# Fitting a helical minibinder to alkaline shock protein 23

How does a small protein grip a surface that is both greasy and charged? This site on bacterial alkaline shock protein 23 sets valines, isoleucines and methionine among glutamates and exposed backbone. A binder must cover the nonpolar parts without stranding polar groups that give up their water.

Target sequence: MVNVADYTNKNLGKVEIAPEVLSVIAIIATSEAEGISGHFADLKNTNLEKINHKNFNKLLKIDAKEEGINIDVYCSLKHGTKISKAASNIQSAIFNSIKTMTAIELNQINVHITHITVEK

Starting binder: SEEEDEEFFRAMEAALESLSPRKARIIRRRLRAMRFILARYGDDPAQRALYNRLKRMARRVAASQ

The two are predicted to dock like this:
């Protein structure tokens, strides 16, 4: 469990958040990013509560420590997408979504572009 | 209660058609996260607290013009 008070600039008291919930928020944000392809694009319109949680581990990893929460995202982009800009946009989307919904400020968000897909 | 949760989802989904595209997208994202929490963590008091917070936030976005 992740205690919100340990990872926010706000004094919110004790609120615990399951790492899988943080994962889902990050997945939703990533699935909507410009240029996203592959599994994240497929999840854009999917009922996430019906997906086996083991599949989330292939898409991202969460490391919750006292010094901060780090997220690693493994995704693909469409051919022609500017990689550094897309990665930065994905980082911002994940950071802002988690901060807005949970008040948690992530420490690091590492975006790993594992594949480039060709789409017409 | 389960009845109150389903009534909330029905009301928000009905409201989506009258909201701006930007607000509808924000609410839809929150509803997706909330459905996950309810389905997988509905009996967890801490996650239910987060769910209730998200419910209030979605209502505020729908009401703000």
């Amino acid at each position: 469990m992740v205690n919100v008070a340990d990872y926010t600039n706000k004094n919110l008291g004790k609120v615990e958040i399951a790492p899988e919930v943080l994962s889902v928020i990050a997945i939703i944000a990533t699935s909507e990013a410009e240029g996203i392809s592959g599994h994240f694009a497929d999840l854009k319109n999917t009922n996430l509560e019906k997906i086996n949680h083991k599949n989330f581990n292939k898409l991202l990893k969460i490391d919750a420590k006292e010094e901060g929460i780090n997220i690693d995202v493994y995704c693909s982009l469409k051919h022609g997408t500017k990689i550094s800009k897309a990665a930065s946009n994905i980082q911002s989307a994940i950071f802002n979504s988690i901060k807005t919904m949970t008040a948690i400020e992530l420490n690091q968000i590492n975006v790993h572009i594992t594949h480039i897909t060709v789409e017409k | 209660s389960e009845e109150e949760d389903e009534e909330f989802f029905r009301a928000m989904e009905a409201a989506l058609e009258s909201l701006s595209p930007r607000k509808a997208r924000i609410i839809r994202r929150r509803l997706r996260a909330m459905r996950f929490i309810l389905a997988r963590y509905g009996d967890d008091p801490a996650q239910r607290a987060l769910y209730n917070r998200l419910k209030r936030m979605a209502r505020r976005v729908a009401a703000s013009q």

The 65-residue binder meets the site with its second and third helices, and every edit is to the binder. All structures and outcomes here are model predictions, untested by experiment.

## F36L

Binder Phe36, in helix 2, lies against target Glu20, Val21, Val24, Leu48, Glu49 and Phe56. Does predicted binding survive F36L intact?

No, it weakens greatly, and no reliable complex emerges. Leucine is also nonpolar, but probably cannot fill the space as the broad ring does.

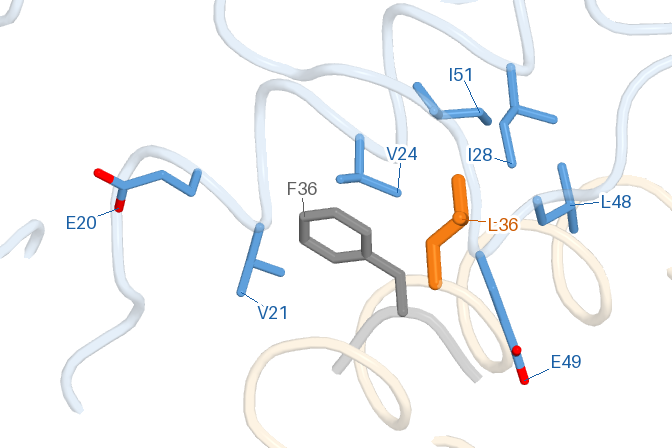
F36L near target Val21, Val24 and Leu48, with the old side chain gray, the new one orange and the target's residues blue. These views use one predicted model apiece and draw its polar contacts as dashes; the description keeps to bonds found in a majority of the models.

## R25V, R32Q and F36N

In helix 2, Arg25 has no lasting contact, Arg32 touches target Ile28 and Leu48 and hydrogen-bonds to the backbone of Leu43, Lys44 and Thr46, and Phe36 covers the nonpolar patch. Is this variant predicted to bind worse than the starting design?

Yes, far worse, with no trustworthy placement. Losing the ring or the arginine's bonds could each explain it.

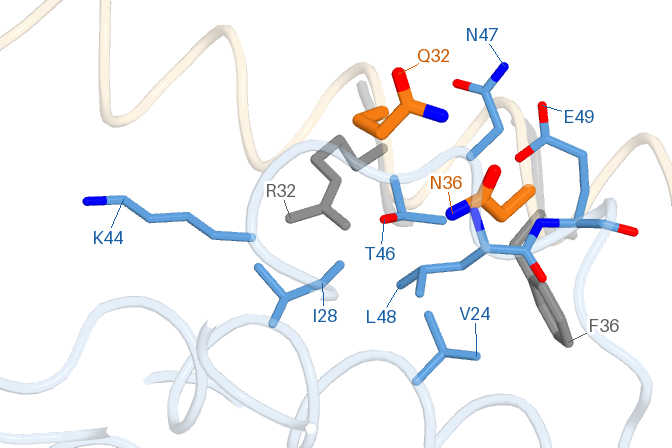
F36N and R32Q on the earlier pose, near target Val24, Lys44 and Leu48.

## R40H

Arg40, late in helix 2, forms a salt bridge with target Glu20 and bonds to the backbone of Ile51. Say we introduce R40H: predicted gain, loss or no real change?

A gain. His40 bonds to the backbone of target Glu49 and rests on His53. Binder Arg35 now reaches Glu49 and Leu50 reaches Thr102, while Phe36 leaves Leu48. The compact side chain may let the helices settle more closely. R40H is carried forward.

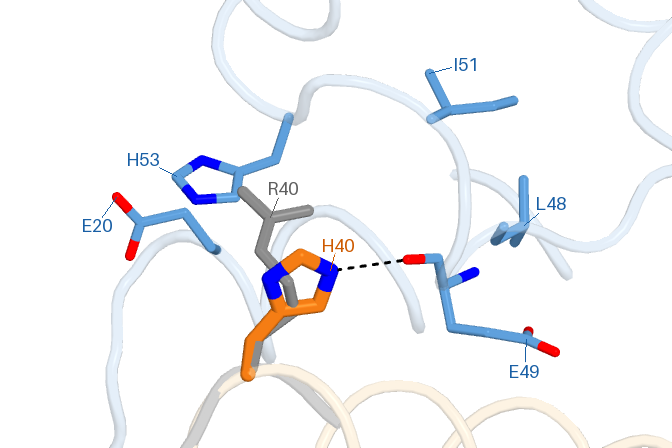
R40H among target Glu20, Glu49, Ile51 and His53.

## R30Y, H40G and G42P

Binder Arg30 grazes target Thr100 and Met101, His40 meets Glu49 and His53, and Gly42 sits in a loop without steady contact. Does modelled binding come through these edits intact?

No, it falls sharply, leaving the complex uncertain. Glycine removes the histidine's contacts and proline stiffens the loop, but their effects cannot be separated here.

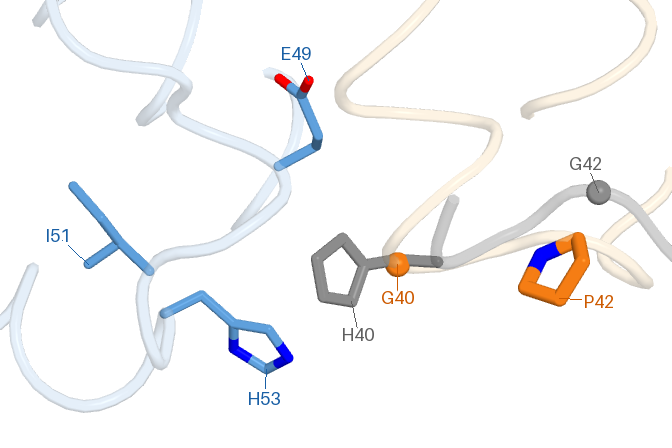
H40G and G42P on the earlier pose, near target Glu49 and His53.

## R30F, R35H and F36V

Along helix 2, Arg30 brushes target Met101, Arg35 leans on Glu49, and Phe36 covers Val21 and Val24. Is this variant's expected binding worse than that of the best design so far?

Yes, much worse, with no dependable arrangement. Valine is smaller even than leucine, making position 36 a likely suspect.

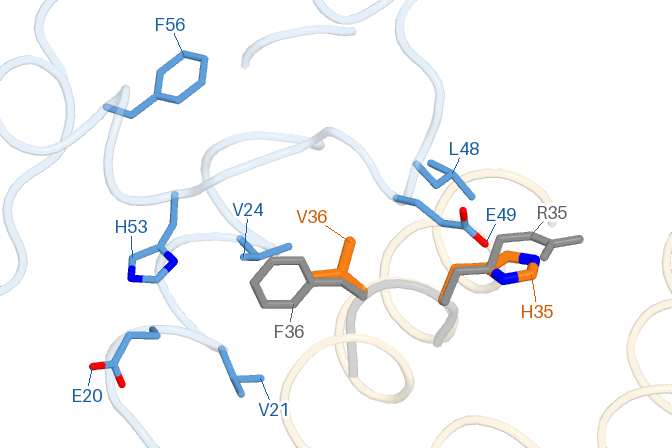
F36V and R35H near target Val21, Val24 and Glu49.

## I37N, H40Q and A46H

Binder Ile37 contacts target Val21, His40 meets Glu49 and His53, and Ala46, in helix 3, skims Glu16. Suppose we replace all three: does predicted binding rise, fall or hold?

It falls steeply, and the binder finds no convincing position. Asparagine may be too polar to face Val21, though the other edits could contribute.

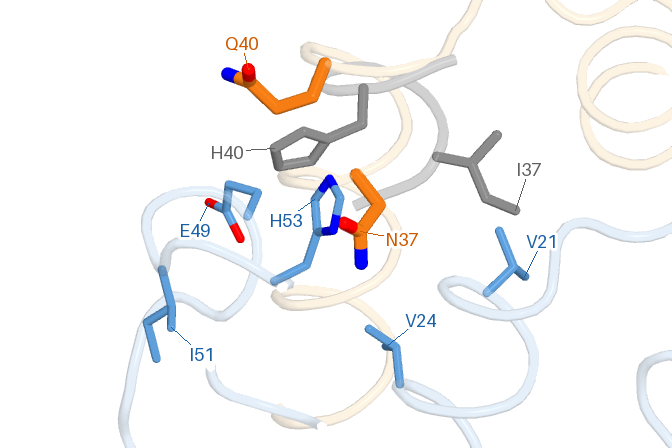
I37N and H40Q on the earlier pose, near target Val21, Glu49 and His53.

## R32K, A33G and R35E

Binder Arg32 bonds to the target backbone, Ala33 lightly touches Val24, Ile25, Ile28 and Met101, and Arg35 lies against Glu49. Does computed binding withstand these edits?

No, it weakens severely, with no reliable complex. Each edit is a plausible cause: lysine lacks arginine's spread of hydrogen-bond donors, glycine loosens helices, and glutamate could repel target Glu49.

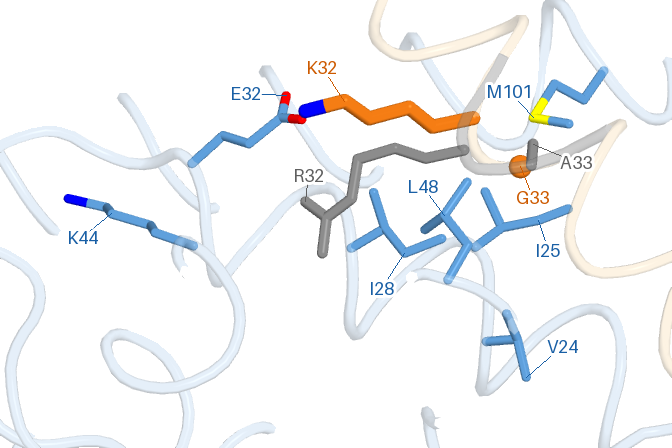
R32K and A33G near target Ile25, Ile28 and Lys44.

## G42P

Gly42, in the loop between binder helices 2 and 3, makes no steady target contact. Is G42P predicted to bind worse than the best design so far?

Yes, worse. Proline makes no steady contact either, but binder Leu50 loses target Thr102. A restricted loop may shift helix 3.

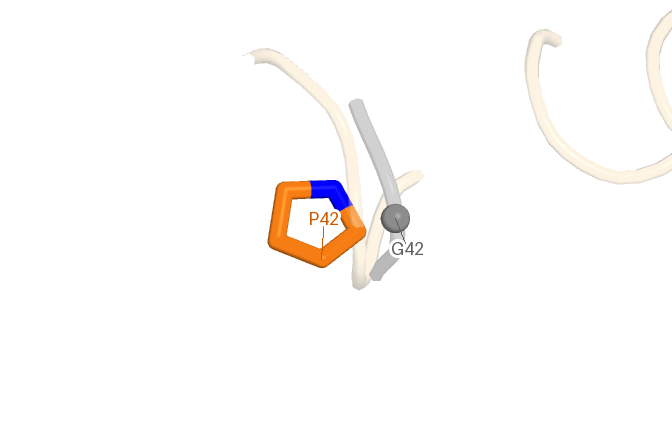
G42P, with no target residue close enough to be drawn.

## R29K, R32N and Q47I

Binder Arg29 touches target Ile28 and pairs with Glu32, and Arg32 bonds to the backbone around Lys44. Gln47, in helix 3, bonds to the backbone of Glu16 and Ala18 and touches Ile17. Say we make these edits: predicted gain, loss or little change?

A large loss, with the placement unresolved. Asparagine has a short reach and isoleucine's side chain cannot hydrogen-bond, so both sets of backbone bonds may suffer.

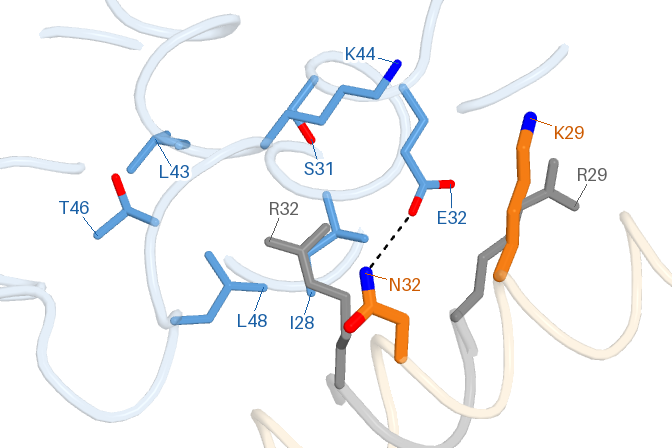
R32N and R29K near target Ile28, Glu32 and Lys44.

## Q47E

Binder Gln47 lies along the target loop from Glu16 to Ala18. Does predicted binding survive Q47E intact?

No, it weakens greatly. Glu47 retains only the bond to Ala18's backbone. Glutamate has nearly glutamine's shape but lacks its hydrogen-bond donor, and its charge probably sits poorly near target Glu16.

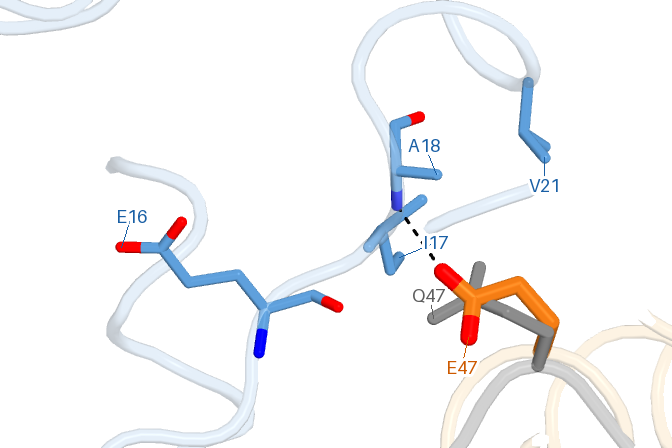
Q47E beside target Glu16, Ile17 and Ala18.

## L50R

Leu50, in helix 3, rests on target Ile17 and Thr102. Is L50R expected to bind worse than the best design so far?

Yes, far worse, and no credible complex forms. A long, charged side chain is probably costly to bury here.

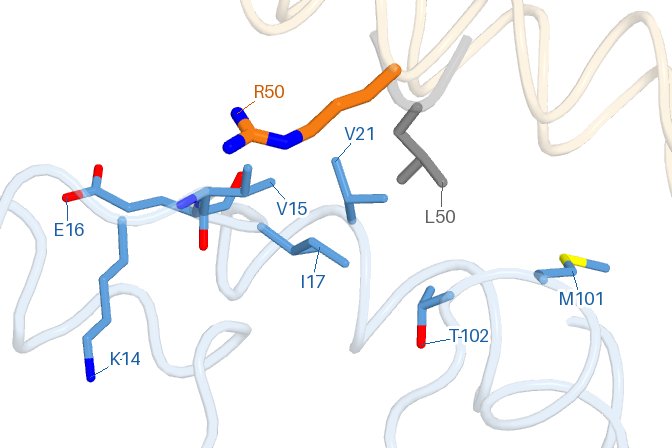
L50R on the earlier pose, near target Ile17 and Thr102.

## R29P, A33N and A39K

In helix 2, Arg29 pairs with target Glu32, Ala33 grazes Ile25 and its neighbors, and Ala39 touches Glu49. Suppose we change all three: will modelled binding rise, fall or hold?

It falls a long way. Asn33 contacts target Ile25 and bonds to its backbone, and Lys39 still touches Glu49, but Pro29 loses the salt bridge. Binder Arg32, Arg35 and Phe36 also shed contacts, suggesting that proline distorts the helix.

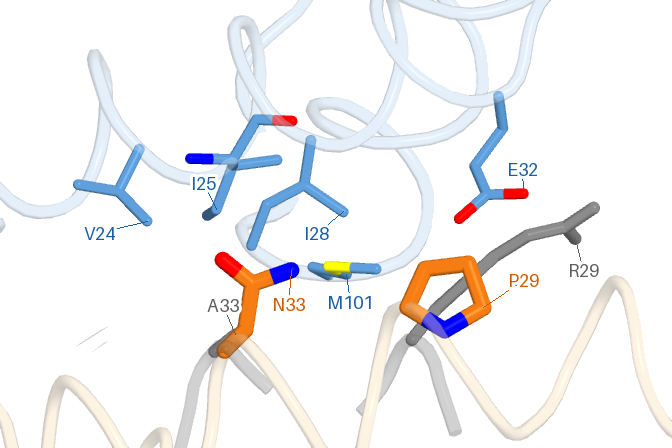
A33N and R29P near target Ile25, Ile28 and Glu32.

## L16M, R30Y and A33V

Leu16, in helix 1, has no regular target contact, while Arg30 and Ala33 only skim the surface around target Met101. Does predicted binding survive these edits?

Yes, and it improves. Tyr30 lies on target Met101, Val33 meets Ile25 and Met101, and binder Arg28 gains bonds to Asn45 and the Lys44 backbone. Met16 makes no steady contact. Fuller nonpolar coverage probably helps, though no edit can be credited alone. All three are carried forward.

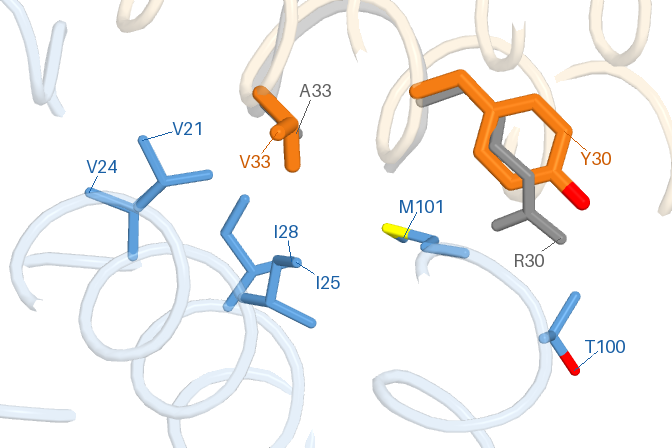
A33V and R30Y near target Ile25 and Met101.

## I26E

Ile26, in helix 2, has no lasting target contact. Is I26E predicted to bind worse than the best design so far?

No, they are comparable. Glu26 also stays clear, so its charge presumably remains in water. The edit is not kept.

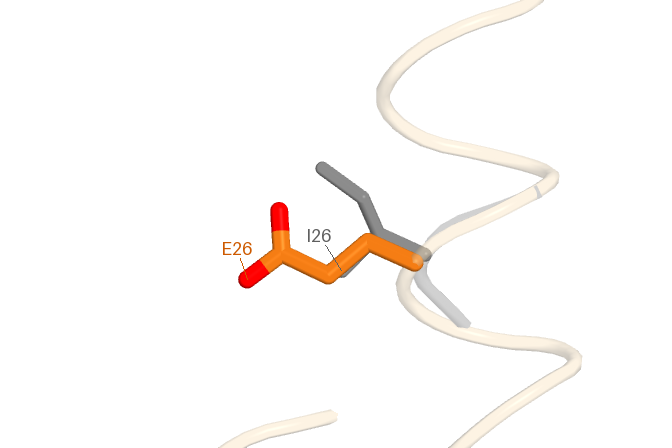
I26E, with no target residue near enough to be drawn.

## R28E, V33Y and M57L

Binder Arg28 bonds to target Lys44 and Asn45, Val33 touches Ile25 and Met101, and Met57, in helix 3, touches Thr100. Say we replace these: predicted gain, loss or no real change?

A heavy loss, with no secure placement. Tyrosine may overcrowd position 33, and glutamate cannot donate the arginine's hydrogen bonds.

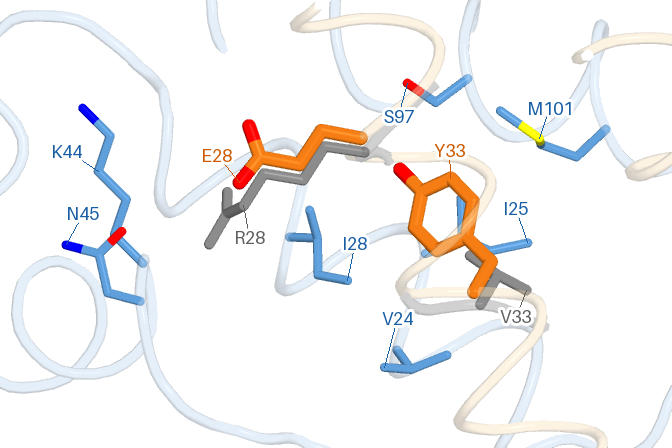
V33Y and R28E near target Ile25, Asn45 and Met101.

## L54I

Leu54, in helix 3, contacts target Met101. Does computed binding survive L54I intact?

Yes, about unchanged. Ile54 keeps the contact, and binder Met57 now touches Met101 too. Either nonpolar shape seems adequate, and Leu54 stays.

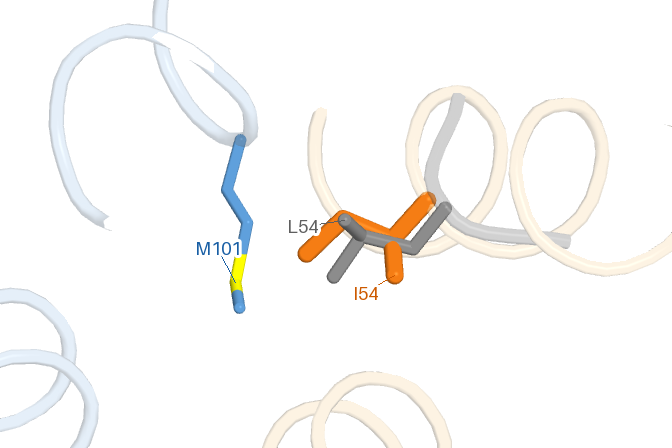
L54I beside target Met101.

## E2P, H40N and A46V

Glu2, at the start of helix 1, has no steady contact, His40 meets target Glu49 and His53, and Ala46 touches Glu16. Is this variant's predicted binding worse than that of the best design so far?

No, they are similar. Asn40 bonds to target His53, Val46 touches Val15 and Glu16, and Pro2 stays clear. The new contacts may offset those lost with Glu49. None of these edits is kept.

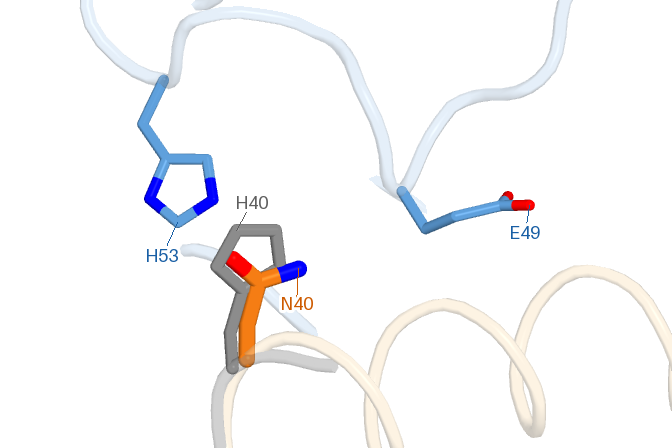
H40N beside target Glu49 and His53.

## Y30W, R32V and A39R

Binder Tyr30 covers target Met101, Arg32 combines nonpolar contact with backbone bonds, and Ala39 touches Glu49. Suppose we make these edits: does expected binding rise, fall or hold?

It falls. Trp30 keeps target Met101, Arg39 bonds to Glu49's backbone, and Arg35 forms a salt bridge with Glu49, which Phe36 leaves. Val32 still touches Ile28 and Leu48, but the hydrogen bonds from binder positions 28 and 32 vanish, probably outweighing the additions.

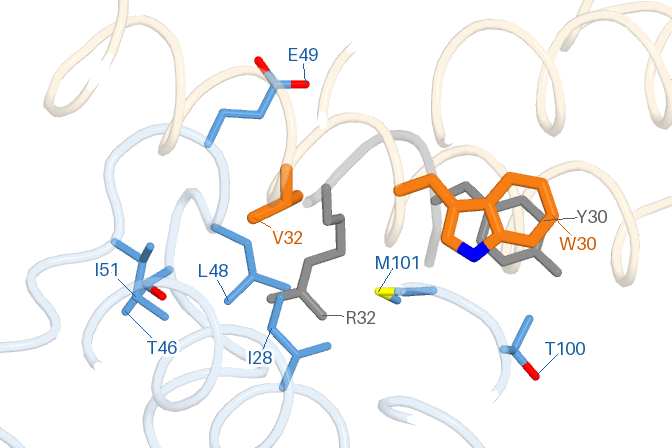
R32V and Y30W near target Ile28, Leu48 and Met101.

## R35K

Arg35, in helix 2, leans on target Glu49. Does predicted binding survive R35K intact?

Yes, essentially intact. Lys35 only brushes Glu49, suggesting that close contact here matters little. Arg35 stays.

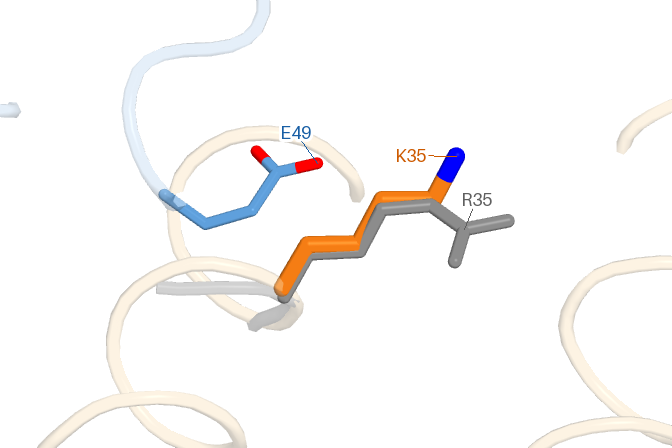
R35K beside target Glu49.

## What this target asks of a binder

The best design overall carries L16M, R30Y, A33V and R40H. Its modelled interface is confident, and it is predicted to bind far better than the start.

Final binder: SEEEDEEFFRAMEAAMESLSPRKARIIRRYLRVMRFILAHYGDDPAQRALYNRLKRMARRVAASQ

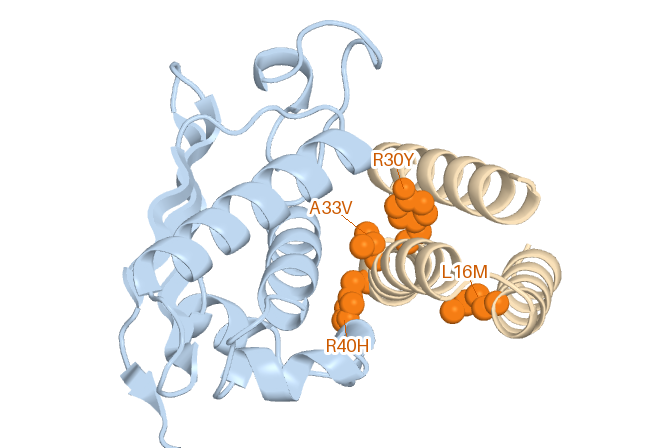
The final complex, with the target pale blue, the binder pale orange and side chains that differ from the start as orange spheres.

The predictions favor a nonpolar center: binder Phe36 over target Val21 and Val24, and Leu50 against Ile17. Leucine or isoleucine at binder position 54 suits target Met101. Tyr30 and Val33 also cover that area, though their benefit appears only in a combined edit.

Around this center, the predictions favor hydrogen-bond donors facing the target's backbone. Binder Gln47 is the clearest case. The evidence for Arg32, and for Arg28 and Arg29 nearby, comes only from grouped edits. Binder Arg53, never edited, also bonds to the backbone of target Thr100 and Met101. At binder position 40, histidine is preferred to arginine despite the lost salt bridge, and asparagine appears tolerable.

Binder positions 26 and 35 allow some freedom. The predictions argue against shrinking Phe36, placing a charge at 47 or 50, and putting proline in the connecting loop or, less certainly, within helix 2.